Engineer: The target is the biotin carboxyl carrier protein of acetyl-CoA carboxylase, from Bacillota.

Target sequence: MLSLEEIKELVKVLEDSSLNKLELKYEDGKVLLEKTVTAINEPVVNTTVAPMAMPAKTGEQIVEITAPMVGTFYGAPDPKAEPFVKVGSKVTPNTVVCILEAMKLFSEIEAEVEGEITEILVKDGEFVEFGQPLFKVKTV

Starting binder sequence: SDVEEIIERFMERIRELQARLRAAGGDGRARRAIYAEIRRENERMEREHPEEMEEYMRRARARQ

Structure prediction before any mutation:
């Protein structure tokens, strides 16, 4: 069983890291810490920049892979090749999910997240703008 | 022209960042930092040179 002091240390560690959730399981119990609005904390803190990740729900989190540059979307490495990903594909931060091409500048776009593709928001040959959502990913 | 120079400098910076991304290999921290730089360069282009960014997008779209 964790003491109050140990819980306070875990809270500090969570605040100092980029983690959103910390779960500890013991034979005698379970401790779960989350960086969302809790009943005991002041709900409004100056953290407006962080909510872009859409942490509104506990359990499942959906994030978007957005275009880091403008260009024409290609979901496969070649016109006749299999797509990099499809709905249901699992991705890691280093997984290439598409190519964006502009002015002969071809960029492989990586997911930058870990999870499962739930939606592909653009079609092959469609021009996308900087910051435009390309995929929806259900994170772990 | 000024438009051409601005677009070419932007393309050169992106090309350089992509080369660094390729050189980073499997170093996830380095790759994420480079993607952040790419986003920052795009933001700067839109902020400082919105007309040139629009022209860049128009040319990119027309080349398809």
């Amino acid at each position: 069983m964790l003491s109050l002091e140990e819980i306070k240390e875990l809270v500090k560690v969570l605040e100092d890291s980029s983690l959103n959730k910390l779960e500890l399981k013991y034979e005698d119990g379970k401790v779960l810490l989350e960086k969302t609005v809790t009943a005991i904390n002041e709900p409004v803190v100056n953290t407006t920049v962080a909510p872009m990740a859409m942490p509104a729900k506990t359990g499942e989190q959906i994030v978007e892979i957005t275009a880091p540059m403008v260009g024409t979307f290609y979901g496969a490495p070649d016109p006749k090749a299999e797509p990099f990903v499809k709905v249901g594909s699992k991705v890691t931060p280093n997984t290439v999910v598409c190519i964006l091409e502009a002015m002969k500048l071809f960029s492989e776009i990586e997911a930058e997240v870990e999870g499962e593709i739930t939606e592909i928001l653009v079609k092959d040959g469609e021009f996308v703008e900087f910051g435009q959502p390309l995929f929806k990913v259900k994170t772990v | 022209s000024d438009v051409e120079e601005i677009i070419e400098r932007f393309m050169e910076r992106i090309r350089e960042l992509q080369a660094r991304l390729r050189a980073a290999g499997g170093d996830g921290r380095a790759r994420r930092a480079i993607y952040a730089e790419i986003r920052r360069e795009n933001e700067r282009m839109e902020r400082e040179h919105p007309e040139e960014m629009e022209e860049y997008m128009r040319r990119a779209r027309a080349r398809q």

Analyst: All structures and binding outcomes here are computational estimates, and none has been measured.

Engineer: The first round makes Y35->Q and E46->L in binder helix 2. Y35 hydrogen-bonds to the backbone of target E108 and E110 and lies against E110 and E112; binder E46 grazes target F130. Is predicted affinity likely to rise or fall?

Analyst: It is predicted to rise, so this becomes the parent sequence, the best so far and the basis for further substitutions. Q35 rests against target P68 and E112 and hydrogen-bonds to E112, while binder L46 still only grazes target F130. The new bond may help, but neither substitution is tested alone.

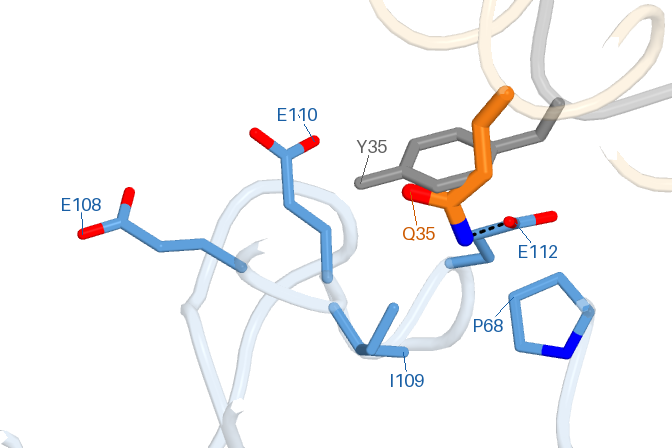
Y35->Q, with the old side chain gray, the new one orange, and target P68, E108, I109, E110 and E112 blue. Here and below, any dashes link polar atoms that lie close in one sampled model; the discussion ignores those that don't recur across predictions.

Engineer: Next come Q18->G and N42->F. Q18, in helix 1, hydrogen-bonds to target S107. N42, in helix 2, bonds to the target's P68 backbone and touches M69 and F130. Is this variant expected to bind less well than the parent sequence?

Analyst: Yes, it is predicted to bind far less well, and no reliable bound arrangement emerges. Both side chains lose their hydrogen-bonding groups, which may explain it.

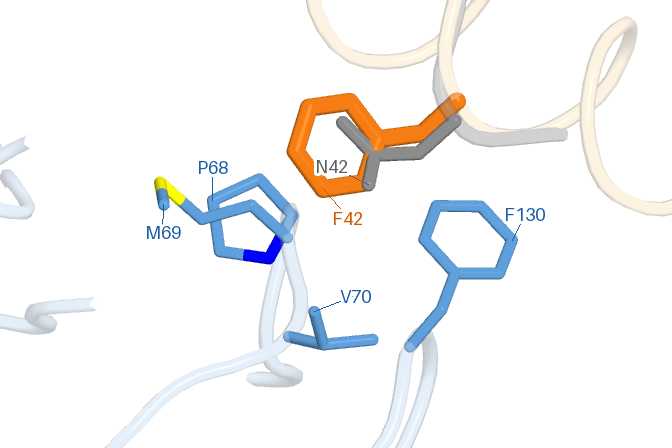
N42->F laid onto the earlier design's pose, beside target P68, M69, V70 and F130.

Engineer: In helix 2, R31 forms a salt bridge with target E110, and E43 leans on target F130. Is it true that R31->Y with E43->V would impair recognition?

Analyst: True, predicted recognition is severely impaired. The binder's placement is uncertain, but losing a positive charge beside an acidic stretch of the target is a plausible cause.

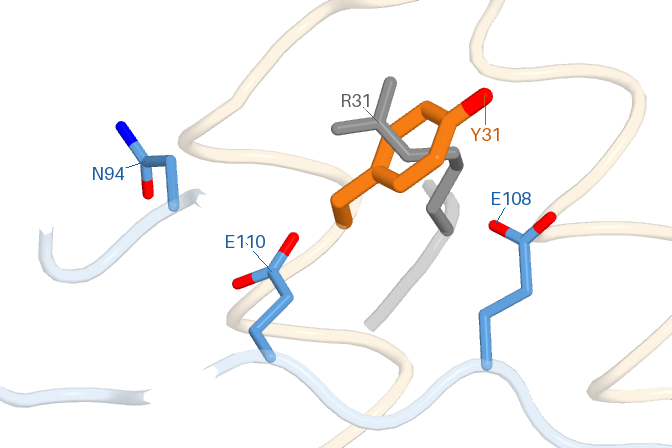
R31->Y near target N94, E108 and E110.

Engineer: A60, in helix 3, nestles against target A102, M103 and F127. True or false: A60->K would outperform the parent sequence.

Analyst: False, it is predicted to underperform badly, with no dependable pose. A long, charged lysine probably suits this hydrophobic patch less well than alanine's methyl group.

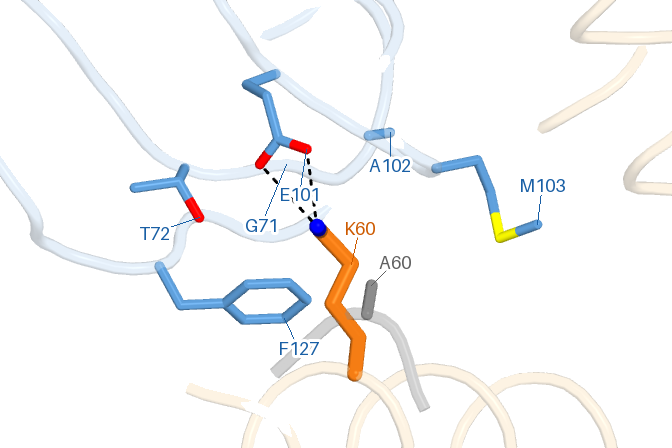
A60->K among target residues including A102, M103 and F127.

Engineer: Does N42->L with R47->S improve predicted binding? N42 bonds to the target's P68 backbone; R47, further along helix 2, has no lasting target contact.

Analyst: No, modelled binding is much worse, and the complex is unresolved. Leucine is close to asparagine in size but cannot make its hydrogen bond, though the serine could also contribute.

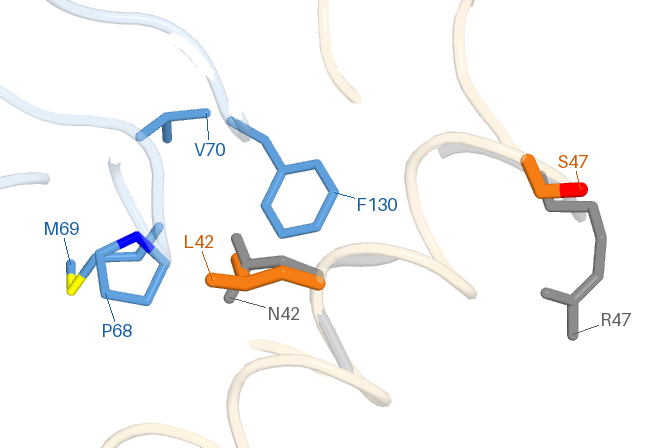
N42->L and R47->S laid onto the earlier design's pose, with target P68, M69, V70 and F130.

Engineer: Binder R39 pairs with target E112 and lies against P68 and F130, near where binder N42 bonds to the backbone. Assess whether R39->V with N42->S gains or loses predicted affinity.

Analyst: It is expected to lose a great deal. The new contacts cannot be assigned, but valine cannot form the salt bridge, and serine may be too short to reach the backbone.

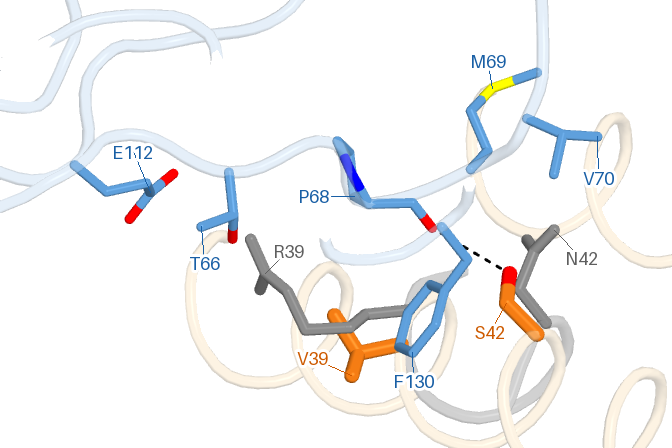
R39->V and N42->S with target T66, P68, M69, V70, E112 and F130.

Engineer: R15 in helix 1 touches target L105, and R63 in helix 3 touches target M103. Would one expect R15->N with R63->E to bind less well?

Analyst: No, comparable binding is expected, and the parent sequence stays. Both new residues keep those contacts, suggesting that neither depends on a positive charge. Elsewhere, binder M57 gains target E129, while binder A60 loses target A102.

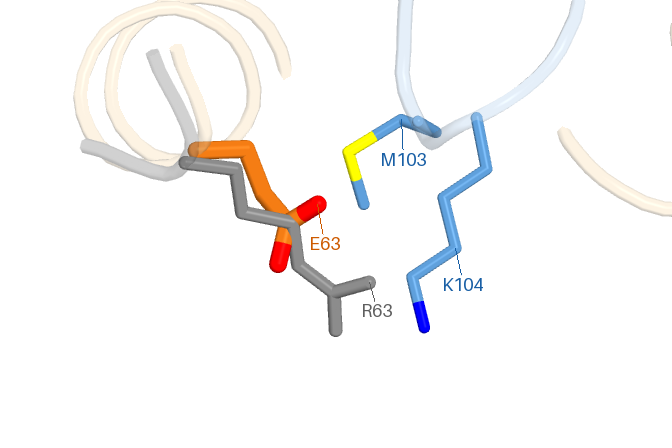
R63->E beside target M103 and K104.

Engineer: Binder Q35 touches target P68 and hydrogen-bonds to E112. Would Q35->K impair recognition?

Analyst: Yes, predicted recognition suffers, without a settled pose. Nearby glutamates might seem to invite lysine, but the reach and hydrogen-bond geometry of glutamine may matter more than charge.

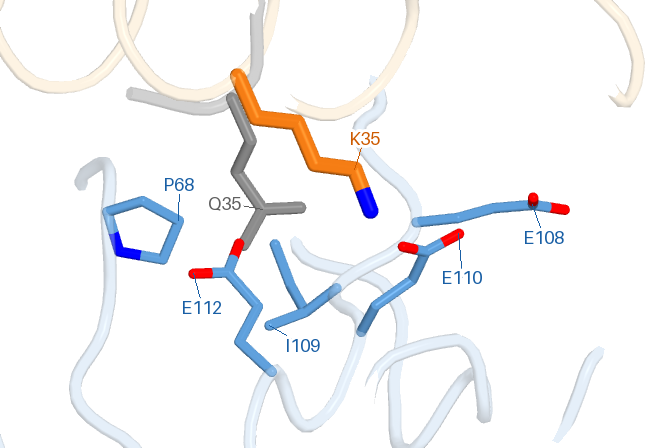
Q35->K with target P68, E108, I109, E110 and E112.

Engineer: Binder Q18 bonds to target S107, and R59 in helix 3 rests on target M103. True or false: Q18->N with R59->K would beat the parent sequence.

Analyst: False, it is expected to bind less well, and its position is unclear. Both substitutions keep similar chemistry but shorten the side chain, so reach may be the problem.

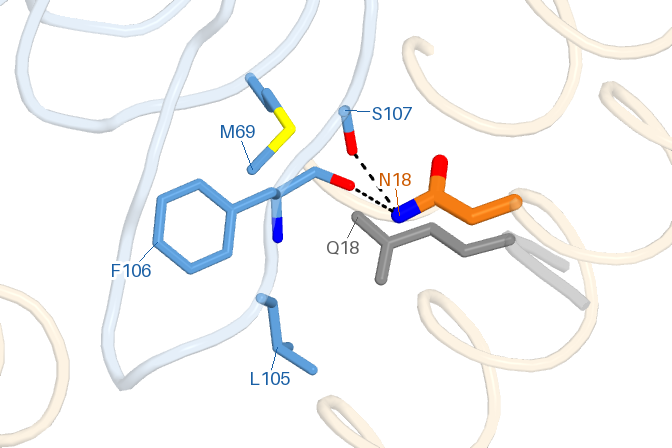
Q18->N near target M69, L105, F106 and S107.

Engineer: Does Q18->A alone, replacing that partner of target S107, make predicted binding better?

Analyst: No, computed binding is worse. Although there is no trustworthy pose, this single substitution suggests that the glutamine side chain contributes, probably through its hydrogen bond.

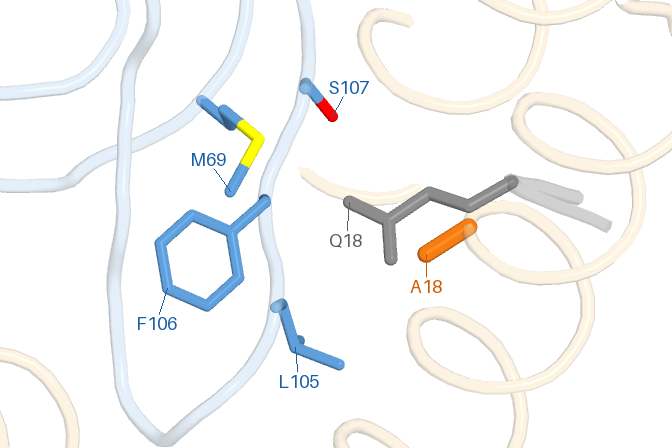
Q18->A near target M69, L105, F106 and S107.

Engineer: In helix 2, A30 makes no stable target contact, and R32 only brushes target P93, N94 and E112. Is A30->L with R32->A expected to gain or lose affinity?

Analyst: It is predicted to lose affinity, and the binder cannot be placed reliably. Such faint contacts explain little, though the arginine's charge may complement this acidic region.

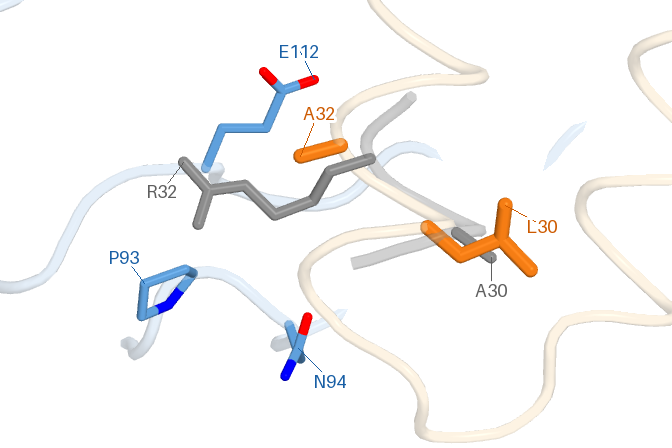
R32->A and A30->L with target P93, N94 and E112.

Engineer: G25 sits in a binder loop with no consistent target contact. Is the G25->R variant expected to bind less well?

Analyst: No, it is predicted to bind better, and it becomes the parent sequence. R25 forms a salt bridge with target E108, so its long, positive side chain probably lets the loop reach the acidic strand.

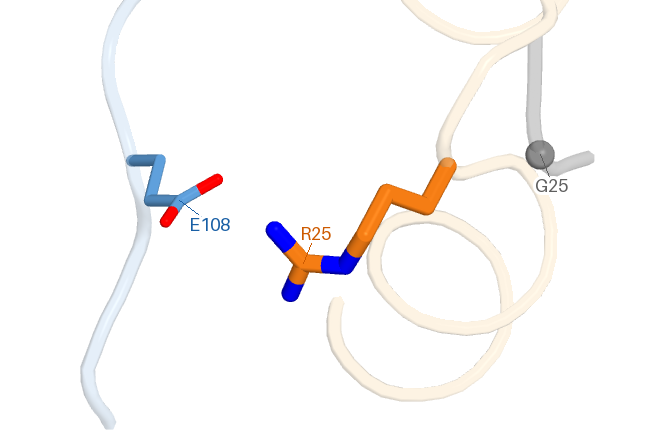
G25->R with target E108.

Engineer: Binder Q18 now touches target L105 as well as bonding to S107. Is it true that Q18->R would impair recognition?

Analyst: True, the predicted loss is large, and no clear complex forms. Arginine can donate hydrogen bonds, but its extra length and charge may not fit against this strand.

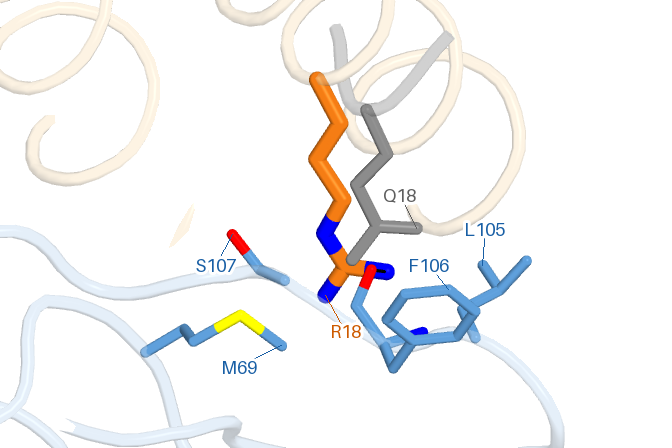
Q18->R near target M69, L105, F106 and S107.

Engineer: D2, near the binder's N-terminus, has no regular target partner; I14 in helix 1 contacts target L105. True or false: D2->N with I14->M would outperform the parent sequence.

Analyst: True, by a wide predicted margin, and both are carried forward. M14 lies against target M69, while binder N2 still has no partner. Binder N42 shifts its backbone bond from target P68 to V70. Flexible methionine may seat the helices better than branched isoleucine, but its effect cannot be separated from that of D2->N.

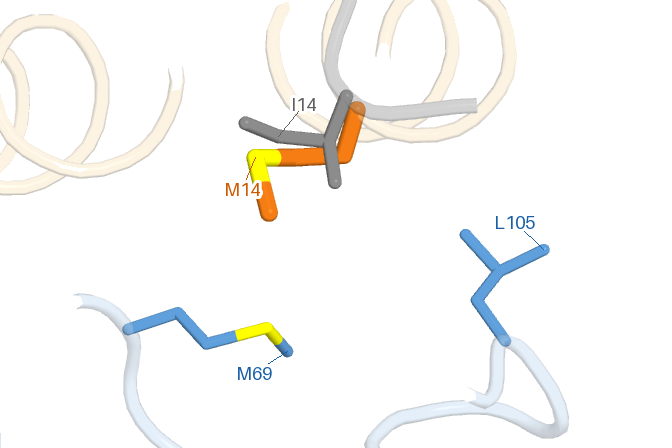
I14->M with target M69 and L105.

Engineer: Binder R15 touches target L105, and I38 in helix 2 touches target M69. Does R15->M with I38->W improve predicted binding?

Analyst: No, modelled binding falls sharply. M15 contacts target K104 and L105, and binder W38 spans target P68, M69 and S107. However, binder M14 moves from target M69 to L105, binder Q35 loses target I109 and E110, and binder N42 regains its bond to target P68. The added bulk may displace better contacts.

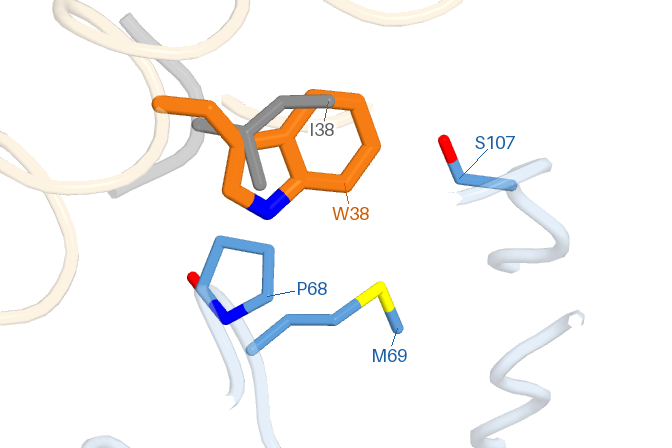
I38->W with target P68, M69 and S107.

Engineer: In the current parent sequence, A60 touches only target F127. Is A60->K expected to gain or lose affinity here?

Analyst: It is again predicted to lose heavily. K60 reaches target V70 and F127, and some contacts appear elsewhere, but binder Q18 loses its current bond to the target's F106 backbone, and binder R31 its salt bridge to target E108. Accommodating lysine may shift the whole binder.

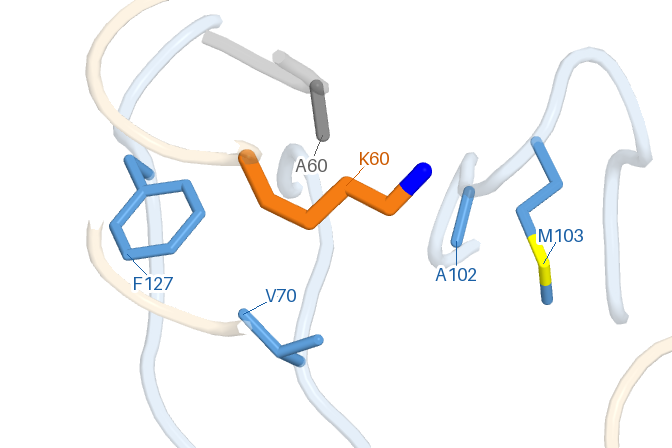
A60->K with target V70, A102, M103 and F127.

Engineer: Y56, in helix 3, lies against target V70, A102 and M103. Would one expect Y56->S to bind less well?

Analyst: Yes, it is expected to bind much less well, with no convincing pose. Serine keeps a hydroxyl but lacks the ring, which probably supplies the hydrophobic packing this patch needs.

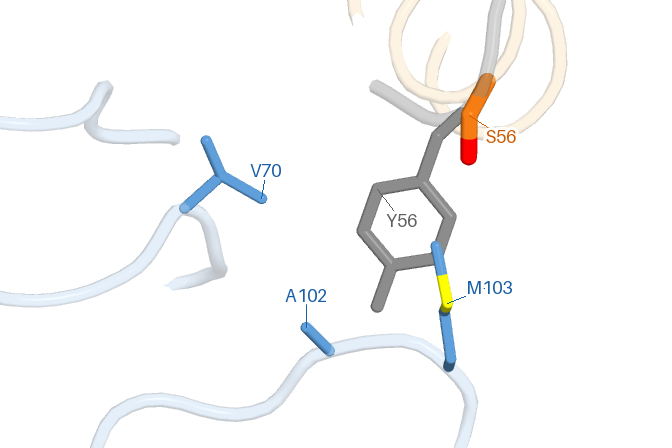
Y56->S with target V70, A102 and M103.

Engineer: Consider I38->W with Y56->G, where the old residues touch target M69 and that same V70 patch, respectively. Would recognition be impaired?

Analyst: Yes, severely in the prediction, and the bound arrangement is undefined. Glycine removes the ring and may loosen helix 3; the pair gives no sign that bulk elsewhere compensates.

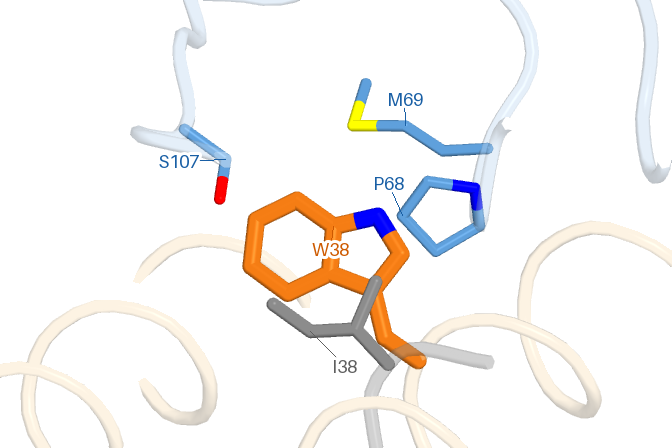
I38->W beside target P68, M69 and S107.

Engineer: Binder Q18 touches target F106 and bonds to its backbone; binder R63 rests on target M103. True or false: Q18->F with R63->A would outperform the parent sequence.

Analyst: False, it is predicted to underperform. F18 contacts target M69, L105, F106 and S107 without the hydrogen bond, and binder A63 hardly reaches target M103. Binder N42 switches back from target V70 to P68. The extra packing apparently does not repay these changes.

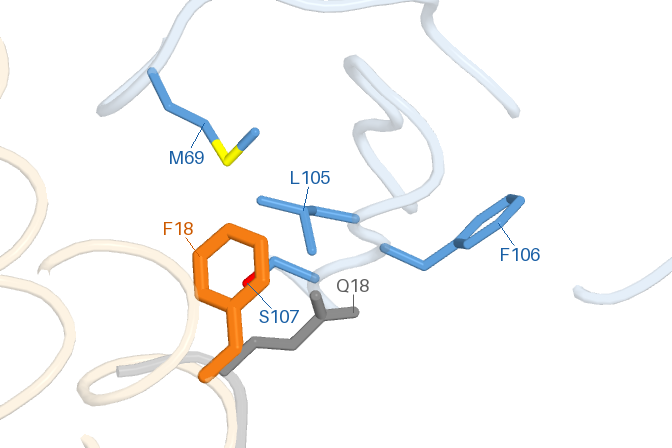
Q18->F with target M69, L105, F106 and S107.

Engineer: Which design ranks highest overall?

Analyst: The one carrying D2->N, I14->M, G25->R, Y35->Q and E46->L. It is predicted to bind far better than the start, with a confidently modelled interface.

Its sequence: SNVEEIIERFMERMRELQARLRAARGDGRARRAIQAEIRRENERMLREHPEEMEEYMRRARARQ

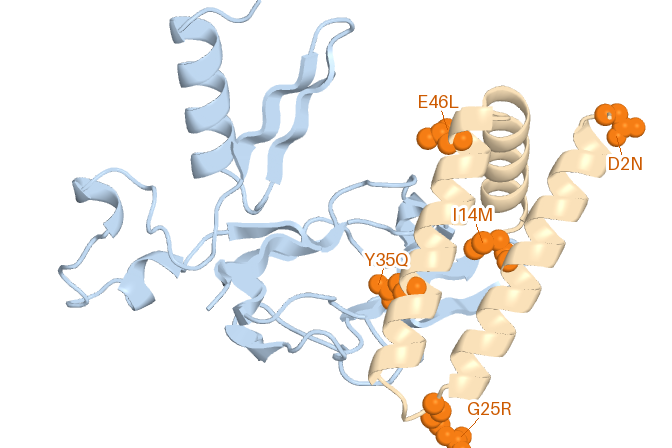
The whole final complex, with the target pale blue, the binder pale orange and side chains that differ from the start as orange spheres.

Engineer: What does this target want from a binder?

Analyst: Along the target's acidic E108, E110 and E112, the predictions favor arginines at binder positions 25, 31 and 39, though only position 25 is tested alone. At binder position 35 they prefer neutral glutamine to lysine. They also favor the amides of binder Q18 and N42, which bond to the target backbone at F106 and V70; the evidence for N42 comes only from paired substitutions.

On the hydrophobic surface, they favor a matched size: an aromatic ring at binder position 56 against target V70, A102 and M103, and a small alanine at binder position 60 against target F127. Paired substitutions also point to binder M14 and I38 against target M69.

They argue against lysine at binder position 60, losing the ring at 56, replacing the amides at 18 and 42 and, less certainly, tryptophan at 38. A larger side chain can touch more of this target and still lower predicted affinity.